Interviewer: The target is a CRM domain-containing protein from Sulfodiicoccus acidiphilus: MSVGKRGLTEGSLNEISKRLKREGILKVRMRVAVEDRERFAVDASRRLGAKLLEVRGNTFIVVRDEASTGRGKGSS

The starting nanobody, numbered sequentially along its chain: QVQLQESGGGLVQAGGSLRLSCAVSGITVRTRELYWYRQAPGKQRELVAIILRNGPPFYADSAKGRFTISRDNTKNTVYLQMDNLKPEDTAVYYCNADDGGDDYWGQGTQVTVSS

The two are predicted to dock like this:
Amino acid sequence: MSVGKRGLTEGSLNEISKRLKREGILKVRMRVAVEDRERFAVDASRRLGAKLLEVRGNTFIVVRDEASTGRGKGSS
Amino acid sequence: QVQLQESGGGLVQAGGSLRLSCAVSGITVRTRELYWYRQAPGKQRELVAIILRNGPPFYADSAKGRFTISRDNTKNTVYLQMDNLKPEDTAVYYCNADDGGDDYWGQGTQVTVSS
């Protein structure tokens, strides 16, 4: 899965969030040159409500946080 | 330079099993992050499984509990064991090596699950 060349817009974050909820895991490619890719990926993961699994070069991997899906509330 | 070659696809009945192989040359699988993707006709390509350099594997929801990604460092090969196959698993399966800059793909192997 790749983010468009405009980077992390509200529209692209919404699309990624929907897909992540459906599929559970995504690899996102950053098309924007950023000074600190790890900080960018951490910030994006927080905005998505997802767990950040790894940052590598121009990509990062996010996993659906079970708490963000409402399944962590009192579920075993 | 870097080549990924998938094999092991084919026709299988629902409930059956297949083992896909991805033979890798030009890079070592021991130190790499490797991925299995699949794409059914008319659908977006989707990530199925990840094997990290130094961590556990991770799976998409559609694969959890049925598929297992593994590697054999002596053969420089990555596997996807697929059990309890369903018709909706029908797709071309791709091996991918992506270091965040260079993005390498195999040619794909067809998996067809009949009911």

Designer: All structures and binding effects here are computed estimates that only experiments could confirm.

Interviewer: The first mutant has glutamate in place of Asp103, a CDR3 residue that forms a salt bridge with the target's Arg29. Which way does predicted binding move?

Designer: Upward. Glu103 keeps that bridge and adds one to the target's Lys27, probably because its longer side chain brings the same charge within reach of both. This becomes the working design.

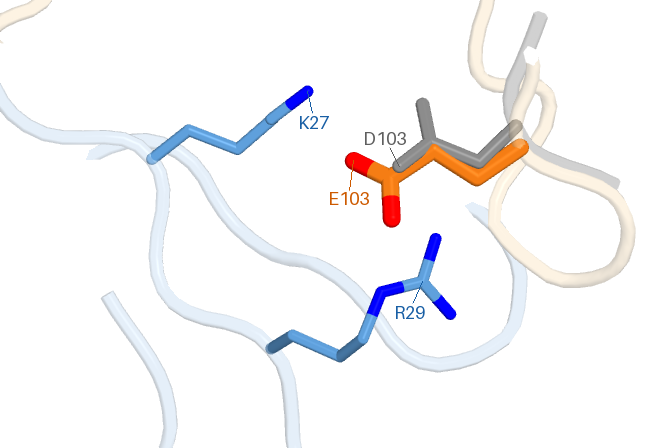
Glutamate in place of Asp103, with the old side chain gray, the new one orange and the target's Lys27 and Arg29 blue. In every panel, a dashed line is a polar contact in that particular model; the text follows the consensus of the predictions, so the two can differ.

Interviewer: Now take histidine in place of Leu52 in CDR2, and tyrosine in place of Gly101 in CDR3. Leu52 grazes the target's Glu54 and Ile61, and Gly101 its Arg29. Is this mutant predicted to bind more strongly?

Designer: No, it appears to bind far more weakly, with no reliable placement on the target. Such light contacts don't explain that, and neither mutation can be singled out. The working design stays.

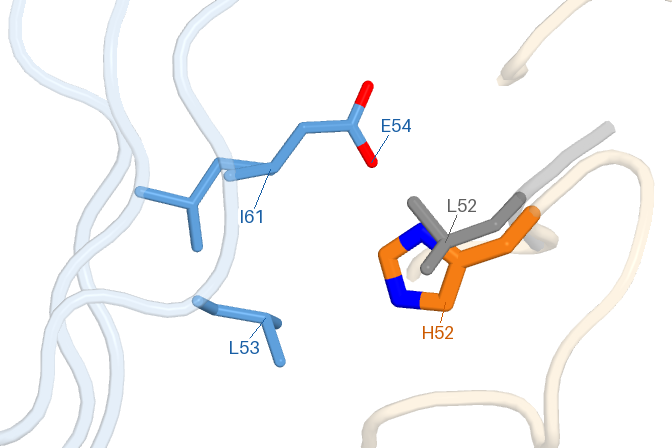
Histidine in place of Leu52, overlaid on the earlier design's pose, with the target's Leu53, Glu54 and Ile61.

Interviewer: In CDR2, try glutamate in place of Arg53 and aspartate in place of Pro56. Arg53 lies against the target's Arg56, positive beside positive, while Pro56 has no lasting contact. Gain, loss or neutral?

Designer: A predicted gain, and both mutations carry forward. Glu53 forms a salt bridge with the target's Arg56, and Asp56 has no lasting contact either, while the binder's Phe58 comes off the target's Ile25. Turning repulsion into attraction is the likely benefit, though the pair isn't separated.

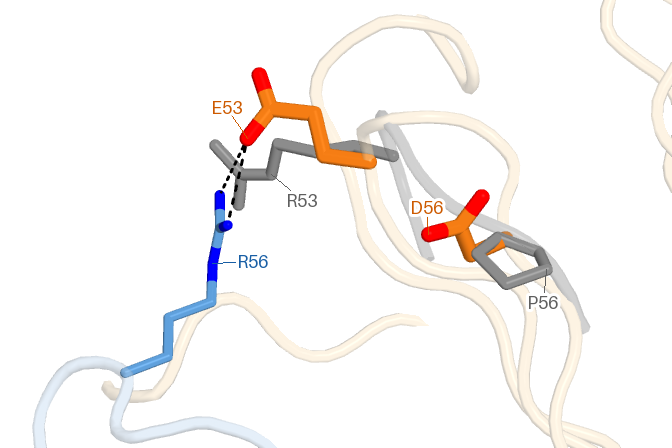
Glutamate in place of Arg53 and aspartate in place of Pro56, with the target's Arg56.

Interviewer: What about histidine in place of Leu52, now with threonine in place of Pro57? Leu52 only brushes the target's Glu54 and Ile61, and Pro57, also in CDR2, has no regular partner. Should we expect to keep, gain or lose binding?

Designer: It is likely to gain, and both join the working design. His52 hydrogen-bonds to the target's Arg56, and Thr57 finds no partner. The binder's Glu103 now packs against the target's Arg29, while Leu47 and Ile50 lose their packing on the target's Leu26 and Ile25, respectively. The hydrogen bond may help, but this histidine was also in a losing mutant, so its surroundings seem to matter.

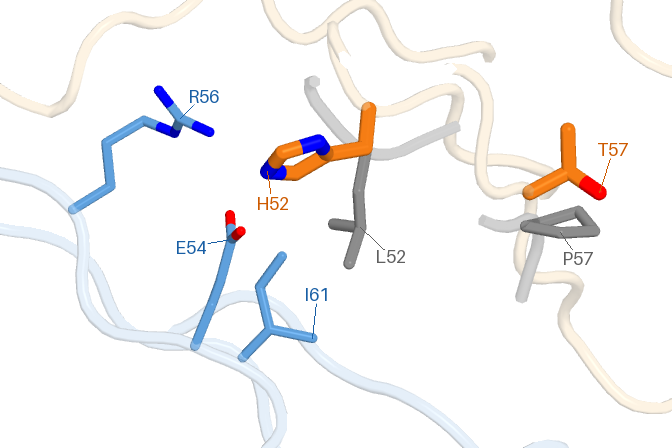
Histidine in place of Leu52 and threonine in place of Pro57, with the target's Glu54, Arg56 and Ile61.

Interviewer: Rate aspartate in place of Tyr59 with serine in place of Asp99. Tyr59 in CDR2 skims the target's Ile25, and Asp99 in CDR3 its Arg56 and Gly57. Helps, hurts or neutral?

Designer: It hurts predicted binding badly, leaving no dependable pose, so neither is kept. The faint contacts being replaced don't account for a loss that large.

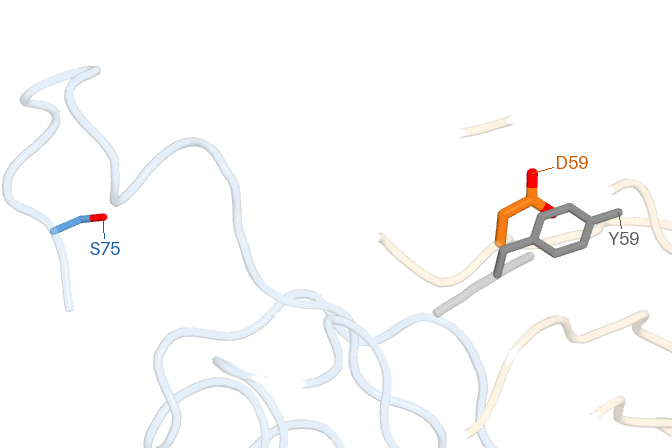
Aspartate in place of Tyr59, with the target's Ser75.

Interviewer: And the verdict on valine in place of Tyr59 alone, at that same light contact with the target's Ile25?

Designer: Strongly detrimental in the prediction, with no trustworthy pose, so the tyrosine stays. Since it hardly meets the target, I suspect its ring supports the nanobody's own structure around CDR2.

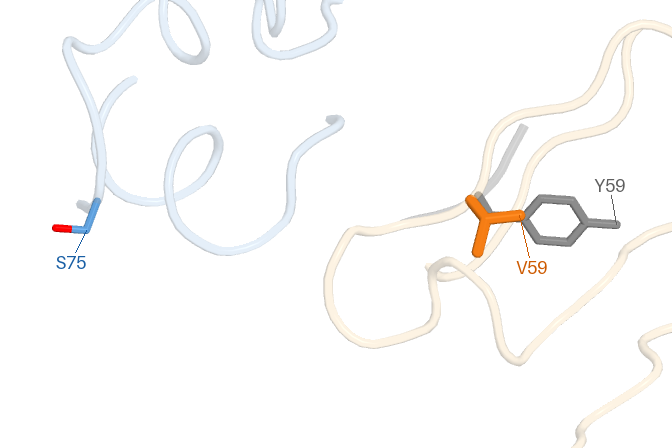
Valine in place of Tyr59, with the target's Ser75.

Interviewer: Consider tryptophan in place of Glu53 and leucine in place of Tyr59. The glutamate bridges to the target's Arg56, and the tyrosine grazes its Ile25. In which direction does modelled binding go?

Designer: Sharply downward. No convincing complex emerges, and the pair is dropped. Tryptophan cannot form the salt bridge, but every mutant lacking Tyr59 has fared badly, so either mutation could be responsible.

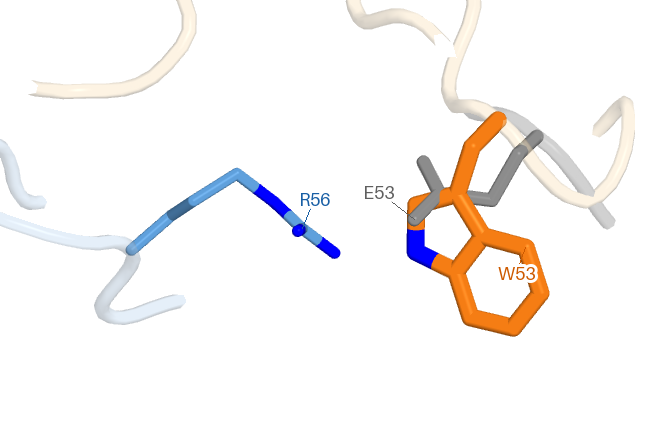
Tryptophan in place of Glu53, with the target's Arg56.

Interviewer: In CDR3, put arginine in place of Gly100, whose backbone hydrogen-bonds to that of the target's Asn58. Is stronger binding predicted?

Designer: No, it appears weaker, so the glycine stays. Arg100 holds no steady contact, and the backbone bond is gone. Glycine probably permits a close approach that a long side chain obstructs, and positive charge is a poor match near the target's Arg29.

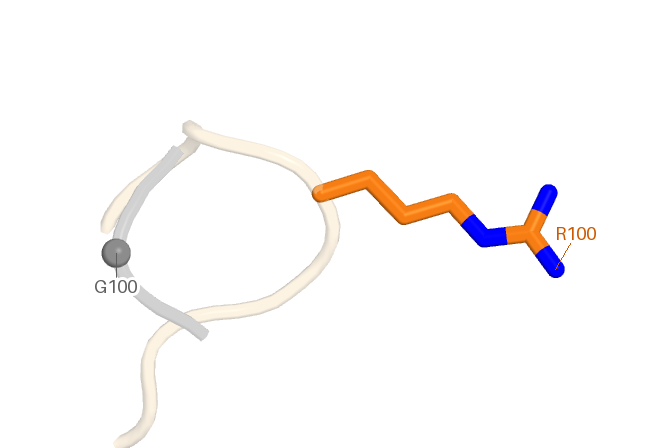
Arginine in place of Gly100, with the old binder overlaid on the new pose and no target residue close enough to draw.

Interviewer: Take leucine in place of Glu33 and arginine in place of Glu53. Both glutamates bridge to the target's Arg56. Glu33, in CDR1, also packs against it and sits near the target's like-charged Glu54. Is that a gain, a loss or neutral?

Designer: A large predicted loss, without a credible pose, and the working design is unchanged. Removing both acidic partners of Arg56 and returning a positive charge beside it plausibly explains this, though I can't divide the blame.

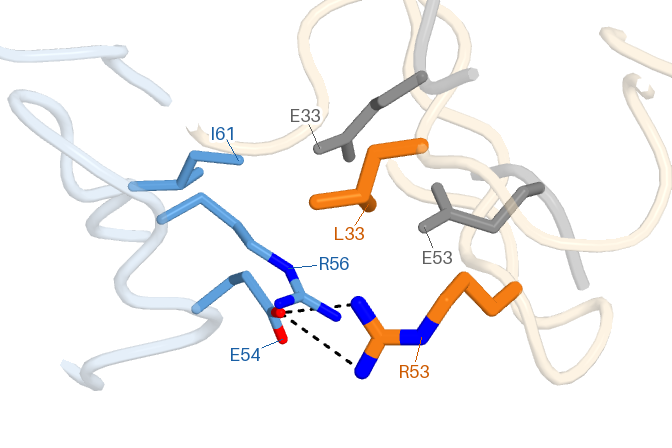
Leucine in place of Glu33 and arginine in place of Glu53, with the target's Glu54, Arg56 and Ile61.

Interviewer: Suppose the only mutation is tyrosine in place of Gly101, which just brushes the target's Arg29. Is binding expected to hold, rise or fall?

Designer: It is likely to rise, and this becomes the working design. Tyr101 packs against the target's Gly57, where the lack of a side chain may leave room for a flat ring. The same tyrosine was in an earlier losing pair, but CDR2 has changed since, so its value may depend on that background.

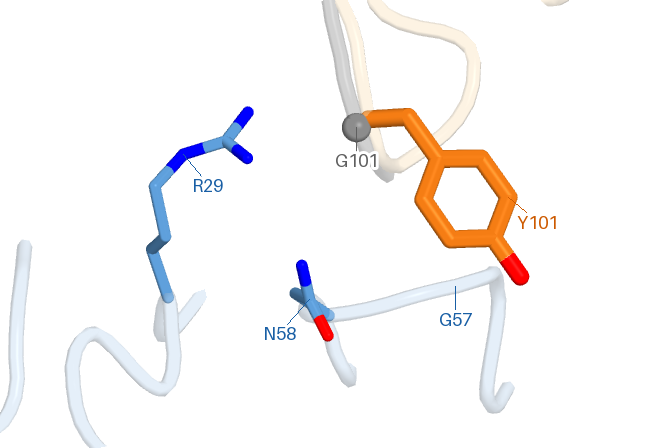
Tyrosine in place of Gly101, with the target's Arg29, Gly57 and Asn58.

Interviewer: How do you rate arginine in place of Tyr35, a CDR1 residue resting against the target's Lys27?

Designer: It hurts greatly in the prediction, with no reliable docking, and is not kept. An aromatic ring suits the lysine's hydrocarbon stem, whereas arginine presumably disrupts that packing and repels its charged tip.

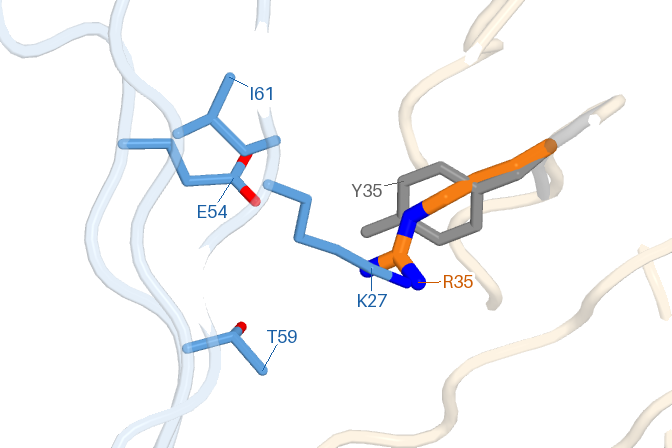
Arginine in place of Tyr35, overlaid on the earlier design's pose, with the target's Lys27, Glu54, Thr59 and Ile61.

Interviewer: Now proline in place of Glu33, with arginine in place of Gly100. Glu33 packs and bridges with the target's Arg56, near its Glu54, and Gly100's backbone bonds to the target's Arg29 and Asn58. Your verdict?

Designer: Predicted to be very detrimental, so both are set aside. Pro33 still packs on the target's Arg56 but has no salt bridge, and Arg100 merely skims its Gly57 and Asn58. The binder's Tyr37 also loses a hydrogen bond to the target's Lys27. His52 gains packing and a hydrogen bond with the target's Glu54, and Tyr101 packs on its Asn58, but these apparently cannot compensate. Arg100 was already unfavorable alone, so proline's share is uncertain.

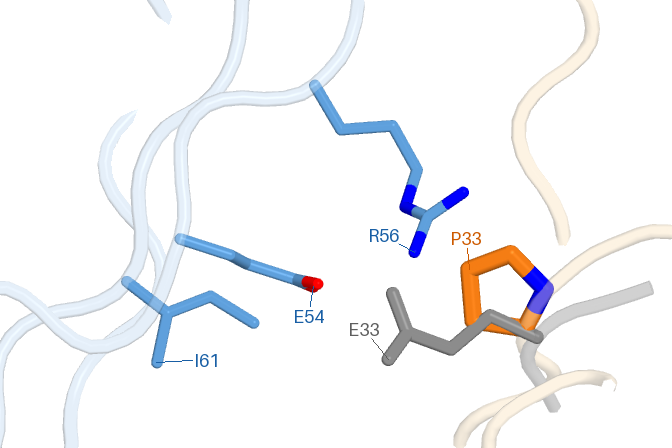
Proline in place of Glu33, with the target's Glu54, Arg56 and Ile61.

Interviewer: Try serine in place of both Ile50 and Glu103. Ile50 in CDR2 nestles against the target's Ile25 and Ile61, and Glu103 bridges its Lys27 and Arg29. Where does computed binding head?

Designer: Steeply downward, with no well-defined pose, and neither serine is kept. Small and uncharged, serine can supply neither the hydrophobic packing nor the salt bridges, and either loss might be decisive.

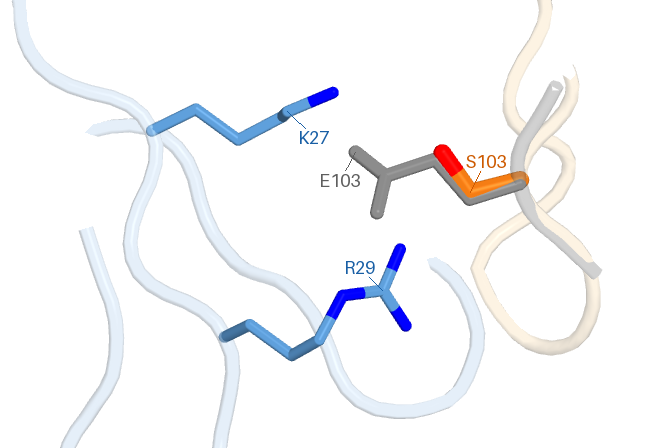
Serine in place of Glu103, with the target's Lys27 and Arg29.

Interviewer: What of proline in place of Gly100, with its backbone bonds to the target's Arg29 and Asn58? Is that predicted to bind more tightly?

Designer: No, it appears much weaker, and the glycine remains. Pro100 makes no lasting contact. The binder's Tyr37 and Asn96 lose their hydrogen bonds to the target's Lys27, and Asp98 loses its bridge to Arg29. Proline is rigid and has no backbone amide hydrogen, so it probably distorts the loop. With arginine also unfavorable, this position seems to need glycine's smallness and flexibility.

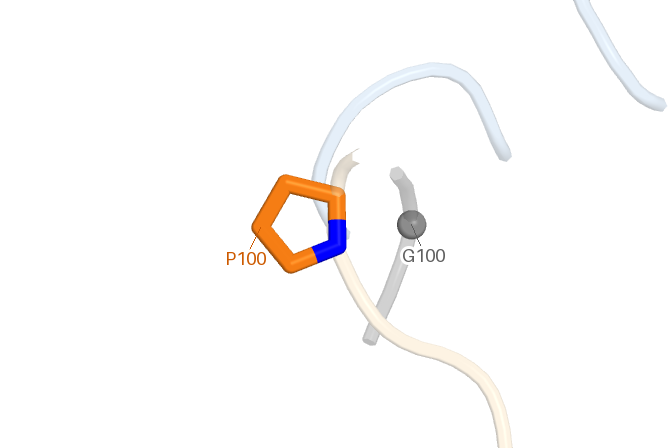
Proline in place of Gly100, with the old binder overlaid on the new pose and no target residue near enough to draw.

Interviewer: Take tyrosine in place of Ile50 and proline in place of Asp98. Ile50 packs on the target's Ile25 and Ile61, while Asp98 in CDR3 bridges its Lys27 and Arg29. Would you label it gain, loss or neutral?

Designer: A heavy predicted loss, with no dependable placement, so the working design stands. Tyrosine may crowd the isoleucines, and proline removes a charge while stiffening CDR3. Their effects can't be separated here.

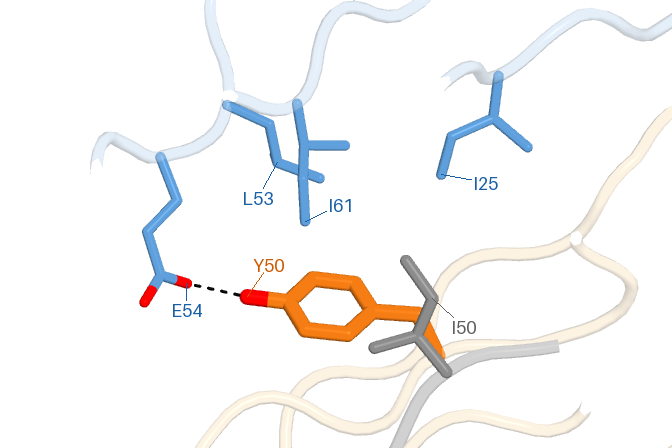
Tyrosine in place of Ile50, with the target's Ile25, Leu53, Glu54 and Ile61.

Interviewer: And leucine in place of Phe58 with asparagine in place of Asp98? Phe58 in CDR2 leans on the target's Leu53, and Asp98 pairs with its Lys27 and Arg29. Is binding expected to be kept, gained or lost?

Designer: It is likely to lose a great deal. No convincing pose appears, and neither is adopted. Asparagine keeps aspartate's shape without its charge, which suggests the salt bridges matter, but the smaller leucine could also be responsible.

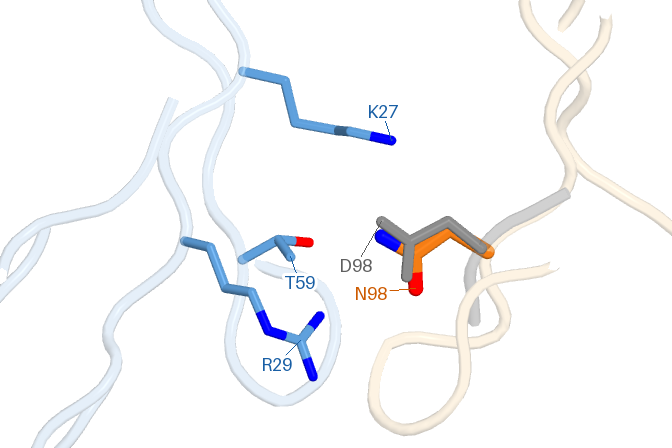
Asparagine in place of Asp98, with the target's Lys27, Arg29 and Thr59.

Interviewer: Which design comes out best overall?

Designer: The one carrying His52, Glu53, Asp56, Thr57, Tyr101 and Glu103. It is predicted to bind far better than the start, with a confidently modelled interface.

Its sequence is: QVQLQESGGGLVQAGGSLRLSCAVSGITVRTRELYWYRQAPGKQRELVAIIHENGDTFYADSAKGRFTISRDNTKNTVYLQMDNLKPEDTAVYYCNADDGYDEYWGQGTQVTVSS

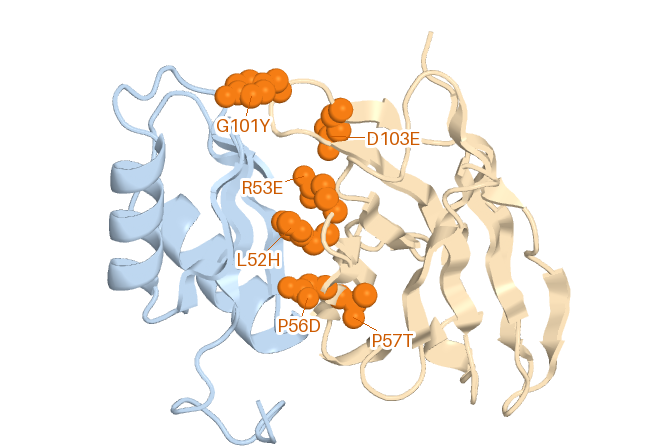
The whole final complex, with the target pale blue, the binder pale orange and side chains that differ from the start as orange spheres.

Interviewer: So what does this target want from a binder?

Designer: The predictions favor acidic side chains facing its basic strands: the binder's Asp98 and Glu103 for the target's Lys27 and Arg29, and Glu33 and Glu53 for its Arg56. The binder's Tyr35, Tyr37 and Asn96 surround that lysine with packing and hydrogen bonds.

Beside these, they favor hydrophobic residues, with the binder's Leu47, Ile50 and Phe58 covering the target's Ile25, Ile61 and Leu53, though none was varied alone. In CDR3, they favor glycine at 100 for backbone bonding and tyrosine at 101 against the target's Gly57. The framework's Gln44, Arg45 and Asp61 meet the target's Arg19, Glu23 and Arg64, but their importance is untested.

They disfavor positive charge near the target's basic residues, removal of the bridging acids, bulk or rigidity at binder position 100, and replacement of the binder's Tyr59, however little it touches the target.